# Designing a minibinder against a bacterial putative oxidoreductase

Target sequence: MSWSELAAVPETYYTASGSFKNLQIKEGDSILVRAVTSGVGLAFLKLVKAQFPQNRVVGAVRSLAKKDLLQYLGFDEIILDEKGVLQTEEKFDKILELVGLATLKNSFDHIQSAGIICNTGQLGGKWYVEEFDPIVEIKNNSFLTSFYSGNVSQQLIDELFSYIDTYQINVSPQRIFSLEQIPAAHSYIESQAGFGKVVVLND

Starting binder: MKFFVFFNGKDGEVLKSVQVDSAQELREAFANLYKPIFIVLNGEKVDLKEVDEIEVYDDNGTEYIFPLEDEDDN

Predicted starting complex, target first:
């Protein structure tokens, strides 16, 4: 990978990689991604499945309308989040909390013994948690950590690049502003060096 | 290659979804878009009367966005 390709690594993958490291994912872990988005949540899924293809990864959504897409992309199950309450009784070894503080207390209701919650997002818009008693709220001898992508680490970038190369992860752009850039079905070739852009072969 | 197409209403509610197995079919459908009336995808005629937005995802999770041109719907 060239130096210019390193500079083009999507921020979503950087944020996902920091969260992935902080969660200390192990073989056999069951994992929840809370508030699946098209960016960080999908990047995180790809990082997990690249190394741990057999690990259970569950996504939480406010609407099931995109369930088929999300399962096709690799989520093992998609569950509904109704007003900050997960519609499952399942507990997870690791939770990526992208909603943030608005749902954090409920996330602790779904953590396994010695599990880790990584608070990476604030999609819920809350900046503080009222009446948070750690003795009550940090359940099952679990751990709470966070990842802040604003403090860019060259070491983390280098680790992410090595990881992408080792597992041959397709780090395609999250958005493309032209339908003409959709690959032709018979001519499509995904580039290992195609950071930030889908490579389209001419007819 | 598989594409997931979502037709969204005024508040972002998904009104209809269509899966398409051909990039060529998808490009041709959008080239023949009869806005604001309808589009044909995978043999399905989708009424666009209440549709404010069309989202397209490929099977790698890449979203394709296009400008909707209200003034030049030819």
């Amino acid at each position: 990978m060239s130096w210019s390709e390193l500079a083009a690594v999507p921020e979503t993958y950087y944020t996902a990689s920091g969260s992935f490291k902080n969660l200390q994912i192990k073989e056999g872990d069951s994992i929840l991604v809370r508030a699946v988005t098209s960016g960080v949540g999908l990047a995180f899924l790809k990082l997990v499945k690249a190394q741990f293809p057999q690990n259970r990864v569950v996504g939480a959504v406010r609407s099931l309308a995109k369930k088929d897409l999300l399962q096709y992309l690799g989520f093992d199950e998609i569950i509904l989040d109704e007003k900050g309450v997960l519609q499952t009784e399942e507990k997870f070894d690791k939770i990526l909390e992208l909603v943030g503080l608005a749902t954090l207390k409920n996330s602790f209701d779904h953590i396994q013994s010695a599990g880790i919650i990584c608070n990476t997002g604030q999609l819920g818009g809350k900046w503080y948690v009222e009446e948070f008693d750690p003795i009550v709220e940090i359940k099952n001898n679990s751990f709470l950590t966070s990842f802040y992508s604003g403090n860019v680490s060259q070491q983390l970038i280098d680790e992410l690049f090595s990881y992408i190369d080792t597992y041959q992860i397709n780090v395609s752009p999250q958005r493309i502003f032209s339908l003409e850039q959709i690959p032709a079905a018979h001519s499509y070739i995904e580039s290992q060096a195609g950071f930030g852009k889908v490579v389209v072969l001419n007819d | 290659m598989k594409f997931f197409v979502f037709f969204n209403g005024k508040d972002g509610e998904v009104l209809k979804s269509v899966q398409v197995d051909s990039a060529q079919e998808l490009r041709e459908a959008f080239a023949n878009l009869y806005k604001p009336i309808f589009i044909v995808l995978n043999g399905e005629k989708v009424d666009l009367k209440e549709v404010d937005e069309i989202e397209v995802y490929d099977d790698n999770g890449t979203e394709y966005i296009f400008p909707l041109e209200d003034e030049d719907d030819n």

All structures and outcomes here are computed predictions, judged at the binding interface, rather than measurements.

## The binder's sheet and its loops

Problem 1. Binder Phe6 rests against target Lys66 and Leu69, while binder Ala31, Phe38 and Lys45 make no steady contact. Is Phe6Tyr + Ala31Lys + Phe38Glu + Lys45Leu predicted to improve binding, or to be a liability?

Solution. It improves predicted binding and becomes the reference, the best design so far, on which trials build until it is replaced. Tyr6 keeps the same partners, though the binder docks differently. The other new residues make no steady contact, so the contacts do not explain the gain.

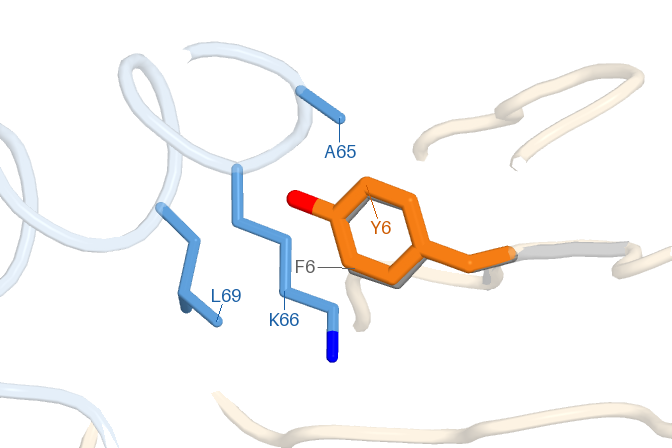
Phe6Tyr near target Ala65, Lys66 and Leu69, with the old side chain gray, the new one orange and target residues blue. Only one of the repeated predictions is pictured each time, with dashes for its possible hydrogen bonds; a bond that most other predictions lack is treated as absent in the text.

Problem 2. Binder Asp58 grazes target Leu69 and Leu73, and Asn60 hydrogen-bonds to target Lys46. Binder Thr62 hydrogen-bonds to the target's Pro173 backbone and touches its Arg175 and Ile176. Is Asp58Leu + Asn60Tyr + Thr62Leu likely to hurt the interaction?

Solution. Yes, it is predicted to hurt. In a different pose, Leu58 meets target Ile189, Tyr60 meets target Ala193 and Gly194, and Leu62 meets target Gly196 and Lys197. This packing probably fails to repay the lost hydrogen bonds.

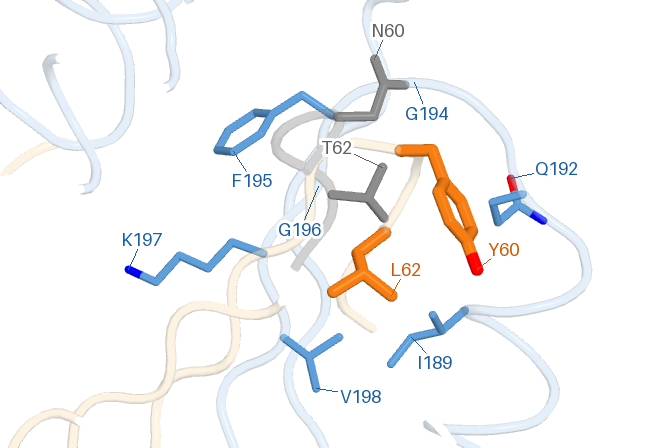
Thr62Leu and Asn60Tyr, with target residues including Ile189, Gly194, Gly196 and Lys197.

Problem 3. Binder Phe4 lies against target Leu69 and Tyr72, and Glu55 forms a salt bridge with target Lys66. Binder Lys35 and Pro36 brush the target around Leu201. Is Phe4Leu + Lys35Arg + Pro36Ile + Glu55Met expected to be affinity-enhancing or affinity-reducing?

Solution. It is expected to be strongly reducing, and the binder cannot be placed reliably. Leucine lacks the broad aromatic face and methionine cannot form the salt bridge, so either could be responsible.

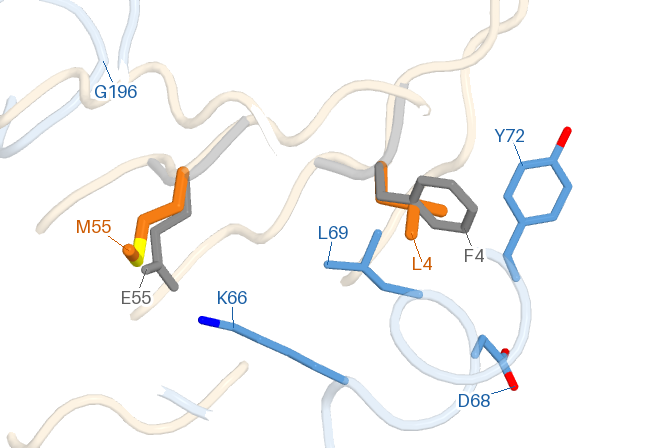
Glu55Met and Phe4Leu on the reference pose, with target residues including Lys66, Leu69 and Tyr72.

Problem 4. Binder Phe4 touches target Leu69 and Tyr72, Glu53 touches target Lys197, Glu69 skims the target around Glu180, and Glu71 has no steady partner. Does Phe4Leu + Glu53Asp + Glu69Asp + Glu71Phe improve modelled binding, or is it a liability?

Solution. It is a large predicted liability, with no dependable pose. Phe4Leu recurs here with Glu55 intact, which casts suspicion on the missing ring without isolating it.

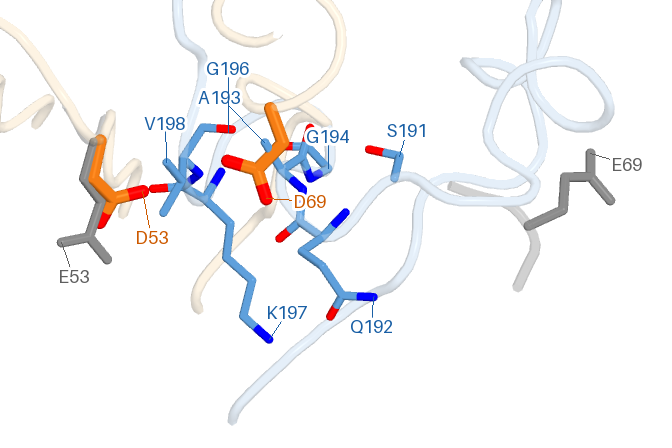
Glu69Asp and Glu53Asp on the reference pose, with target residues including Gln192 and Lys197.

## The aromatic side chains

Problem 5. Binder Tyr6 contacts target Lys66 and Leu69, and Phe66 contacts target Gln181 and Phe195. Binder Gln19 grazes target Asp68, while Phe30 has no steady partner. Is Tyr6Phe + Gln19Phe + Phe30Ser + Phe66Leu likely to hurt the interaction?

Solution. Yes, predicted binding weakens. Phe6 keeps its partners, Leu66 only brushes target Leu179, and Phe19 and Ser30 make no steady contact. As the pose shifts, binder Ile65 gains packing against target Ile176, but Thr62 loses its packing and Glu63 loses its backbone bond to target Gln174. Removing the rings at 30 and 66 may loosen support for this strand.

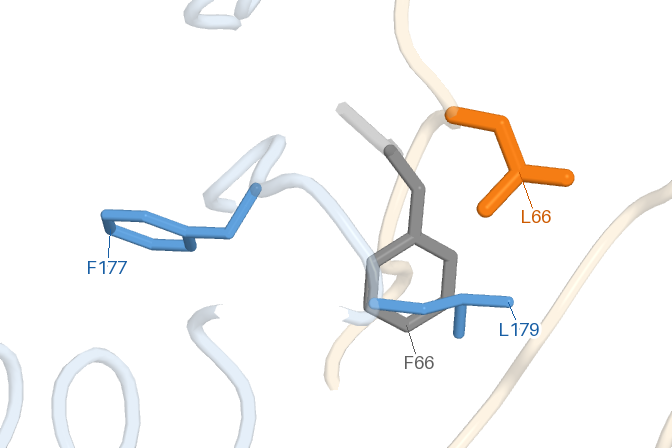
Phe66Leu with target Phe177 and Leu179.

Problem 6. Binder Phe4 and Tyr6 together cover target Lys66, Leu69 and Tyr72, while Asp58 skims target Leu69 and Leu73. Is Phe4His + Tyr6Gln + Asp58Asn expected to enhance or reduce affinity?

Solution. It is expected to reduce it greatly, and no trustworthy pose emerges. Smaller, more polar side chains probably make a poor cover for the target's hydrophobic Leu69.

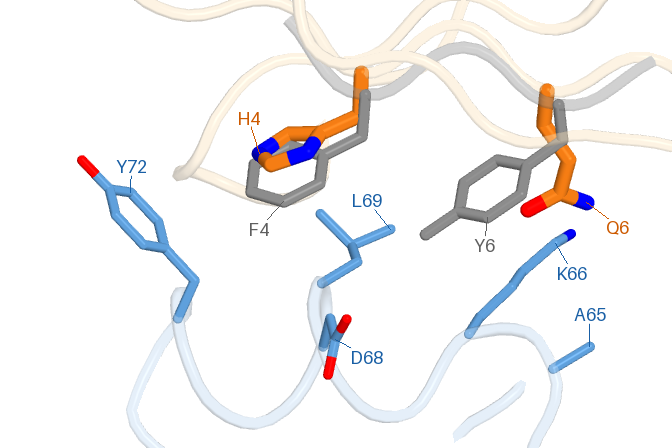
Tyr6Gln and Phe4His on the reference pose, with target residues including Lys66, Leu69 and Tyr72.

## The pairing strand and its neighbours

Problem 7. Binder Phe4 touches target Leu69 and Tyr72, and Val14 touches target Ala65. Binder Glu63 pairs its backbone with target Gln174 and Ile176 and salt-bridges target Arg175. Binder Ile65 also pairs with target Ile176, lying against target Arg175 and Phe177. Is Phe4Met + Val14Ala + Glu63Asp + Ile65Val a predicted improvement or a liability?

Solution. It is a severe predicted liability, leaving the pose uncertain. The ring at position 4 is again missing, though this trial alone cannot separate that from the shortening of the other side chains.

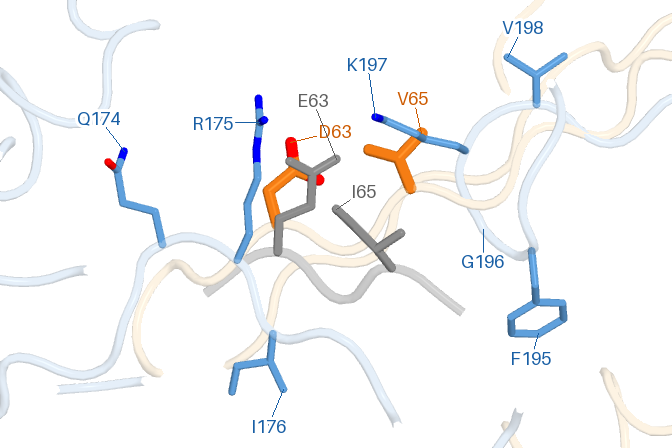
Ile65Val and Glu63Asp on the reference pose, with target residues including Gln174, Arg175 and Ile176.

Problem 8. The backbone of binder Lys49 hydrogen-bonds to target Asn202, Glu53 touches target Lys197, and Leu33 and Asp52 graze the target around Val199. Is Leu33Ile + Lys49Tyr + Asp52Lys + Glu53Asp likely to harm the interaction?

Solution. Yes, it is predicted to. None of the new residues holds a steady contact. The pose shifts, bringing binder Tyr64 and Phe66 onto target Leu179 and taking Thr62 off target Arg175. The losses apparently outweigh the gains.

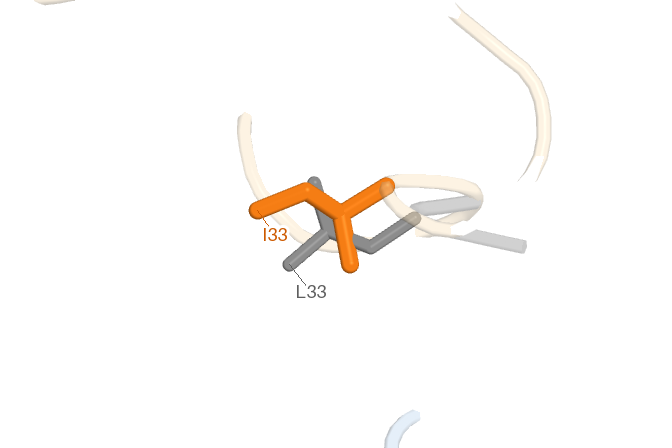
Leu33Ile, with no target residue near enough to draw.

Problem 9. Binder Glu53 touches target Lys197, Pro67 touches target Ile182, and Thr62 bonds to the target's Pro173 backbone. Is Glu53Trp + Thr62Leu + Pro67Ala expected to be affinity-enhancing or affinity-reducing?

Solution. It is expected to be reducing. The binder sits differently, with Leu62 against target Gln174 and no steady partner for Trp53 or Ala67. As in trial 2, losing threonine's hydroxyl may contribute.

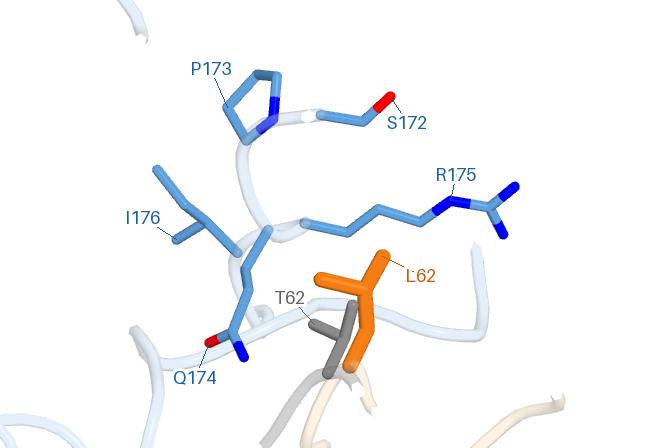
Thr62Leu with target Ser172 through Ile176.

Problem 10. Binder Val14 contacts target Ala65, Ile54 brushes target Gly196, and Gly61 brushes target Leu42, Leu73 and Gln174. Binder Asp72 has no steady partner. Does Val14Trp + Ile54Tyr + Gly61Met + Asp72Tyr improve computed binding, or is it a liability?

Solution. It is a major computed liability, without a credible pose. Every mutation adds bulk, so crowding is plausible, and the backbone at 61 may need glycine's flexibility.

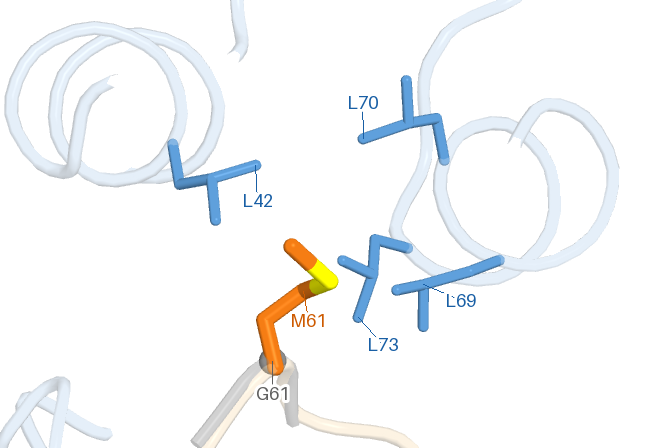
Gly61Met on the reference pose, with target Leu42, Leu69, Leu70 and Leu73.

Problem 11. Binder Lys49 bonds through its backbone to target Asn202, Asp52 and Ile54 skim the target around Lys197, and Ile65 lies along target Arg175 to Phe177. Is Lys49Asn + Asp52Met + Ile54Asn + Ile65Tyr likely to hurt the interaction?

Solution. Yes, it is predicted to hurt badly, and the binder has no reliable placement. Polar Asn54 might unsettle the fold, or bulky Tyr65 might obstruct the strand pairing.

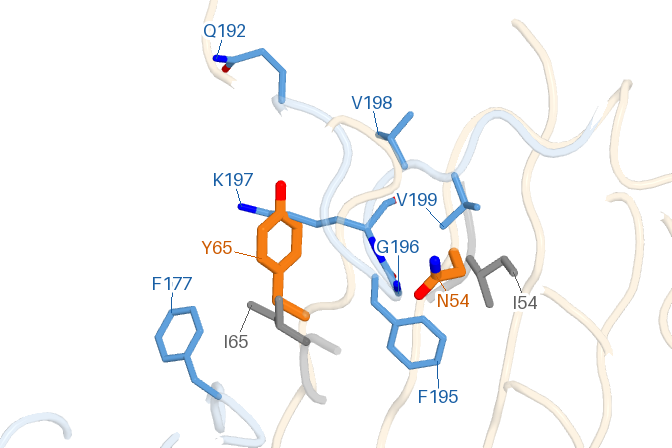
Ile65Tyr and Ile54Asn on the reference pose, with target residues including Phe177, Phe195 and Gly196.

Problem 12. Binder Arg27 grazes target Glu180, while Asn60 and Thr62 hydrogen-bond to target Lys46 and Pro173 respectively. Is Arg27Pro + Asn60Asp + Thr62Glu expected to raise or lower affinity?

Solution. It is expected to lower it. In a different pose, Pro27 meets target Phe177, Glu62 meets target Gln174, and Asp60 only skims target Lys46, Leu73 and Asn170. The acids form no salt bridges and the hydrogen bonds disappear, suggesting that neutral polar side chains suit these positions.

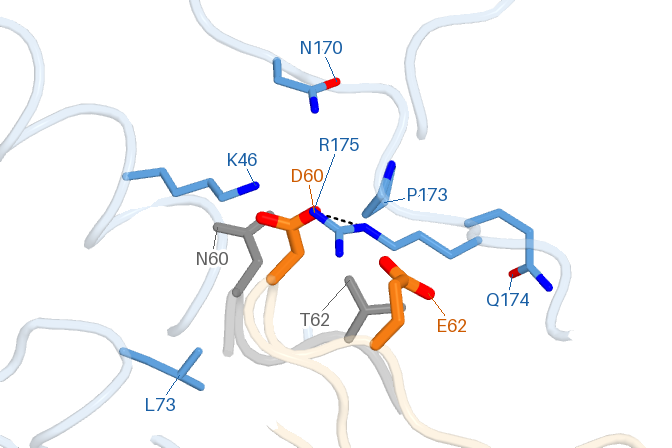
Asn60Asp and Thr62Glu, with target residues including Lys46, Asn170, Pro173 and Gln174.

Problem 13. Binder Phe4 touches target Leu69 and Tyr72, Glu53 touches target Lys197, Ile65 pairs with target Ile176, and Pro67 touches target Ile182. Is Phe4Tyr + Glu53Ser + Ile65Thr + Pro67Lys predicted to improve binding, or to be a liability?

Solution. It is a predicted liability. Tyr4 keeps the ring's partners, while Ser53 has no steady contact. The pose changes: Thr65 pairs its backbone with target Arg175 and Phe177, Lys67 pairs with target Phe177, and both touch target Ile176. This altered strand register may fit less well.

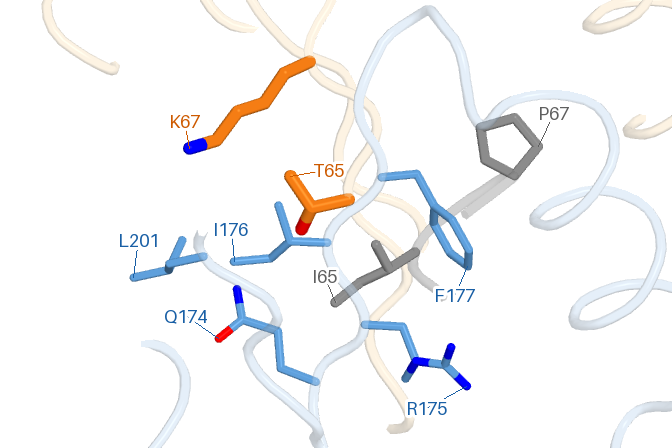
Ile65Thr and Pro67Lys, with target Gln174 through Phe177 and Leu201.

Problem 14. Binder Pro36 brushes target Leu201. Binder Glu63 and Ile65 pair with the target's backbone around Ile176, and Glu63 salt-bridges target Arg175. Is Pro36Gln + Glu63Asp + Ile65Val likely to hurt the interaction?

Solution. No, it is predicted to help greatly, and this design becomes the reference. The binder docks differently, and none of the new residues shows a steady contact in this comparison, so the contacts leave the gain unexplained. Trial 7 shares Glu63Asp + Ile65Val, which points to Phe4Met or Val14Ala as the trouble there, unless Pro36Gln makes the difference.

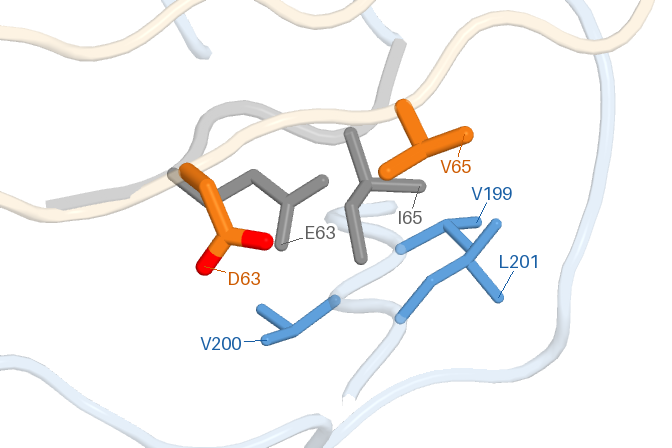
Ile65Val and Glu63Asp, with target Val199, Val200 and Leu201.

## The binder's helix and the interface rim

Problem 15. Binder Val18, Asp21, Leu26 and Glu69 have no steady target partners. Is Val18Ile + Asp21Ser + Leu26Ile + Glu69Lys expected to be affinity-enhancing or affinity-reducing?

Solution. It is expected to be enhancing, and these mutations join the reference. Of the new residues, only Ile26 reaches the target, grazing its Ile182. Binder Tyr64 gains a hydrogen bond to the target's Gln181 backbone, so the benefit may be indirect.

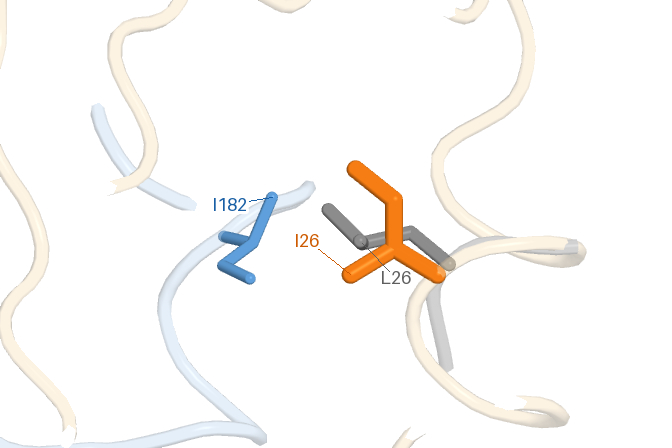
Leu26Ile with target Ile182.

Problem 16. Binder Gln19 skims target Asp68, Arg27 rests on target Pro183, Glu55 salt-bridges target Lys66, and Phe66 lies against target Leu179 and Ile182. Does Gln19Ile + Arg27Val + Glu55Arg + Phe66Asp improve predicted binding, or is it a liability?

Solution. It is a large predicted liability, with no convincing pose. Arg55 would face a like charge and Asp66 a hydrophobic patch, and either could account for the loss.

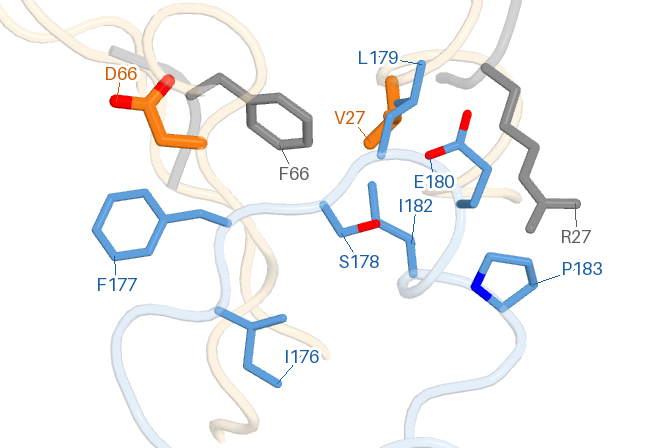
Arg27Val and Phe66Asp on the reference pose, with target residues including Leu179, Ile182 and Pro183.

## The whole interface

The best design carries the mutations of trials 1, 14 and 15. It is predicted to bind far better than the start, with a confidently modelled interface.

Final binder: MKFFVYFNGKDGEVLKSIQVSSAQEIREAFKNLYKQIEIVLNGELVDLKEVDEIEVYDDNGTDYVFPLKDEDDN

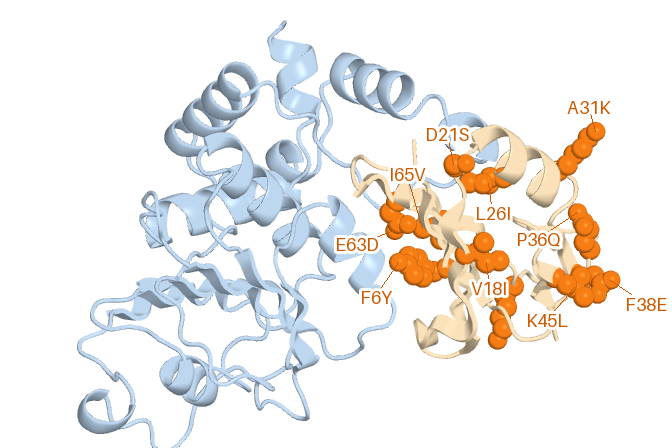
The final complex, with the target pale blue, the binder pale orange and side chains that differ from the start as orange spheres.

Because every trial combines mutations, the preferences of single positions are inferences. Against target Lys66, Leu69 and Tyr72, the predictions favor aromatic rings at binder positions 4, 6 and 57, with an acid at 55 to meet the lysine. They favor neutral polar Asn60 beside target Lys46, followed by small Gly61 and Thr62.

In the final model, binder Asp63 and Val65 do contact the target, pairing with its backbone between Pro173 and Ile176, while binder Glu53 supplies the salt bridge to target Arg175. Binder Phe3, Phe30, Tyr64 and Phe66 cover the target's hydrophobic Ile176, Leu179 and Ile182.

The predictions disfavor designs that give up a large aromatic ring at binder position 4 or 66, remove the acid at 55, put acidic or bulky residues at 60 and 62, or enlarge the side chains at 61 and 65.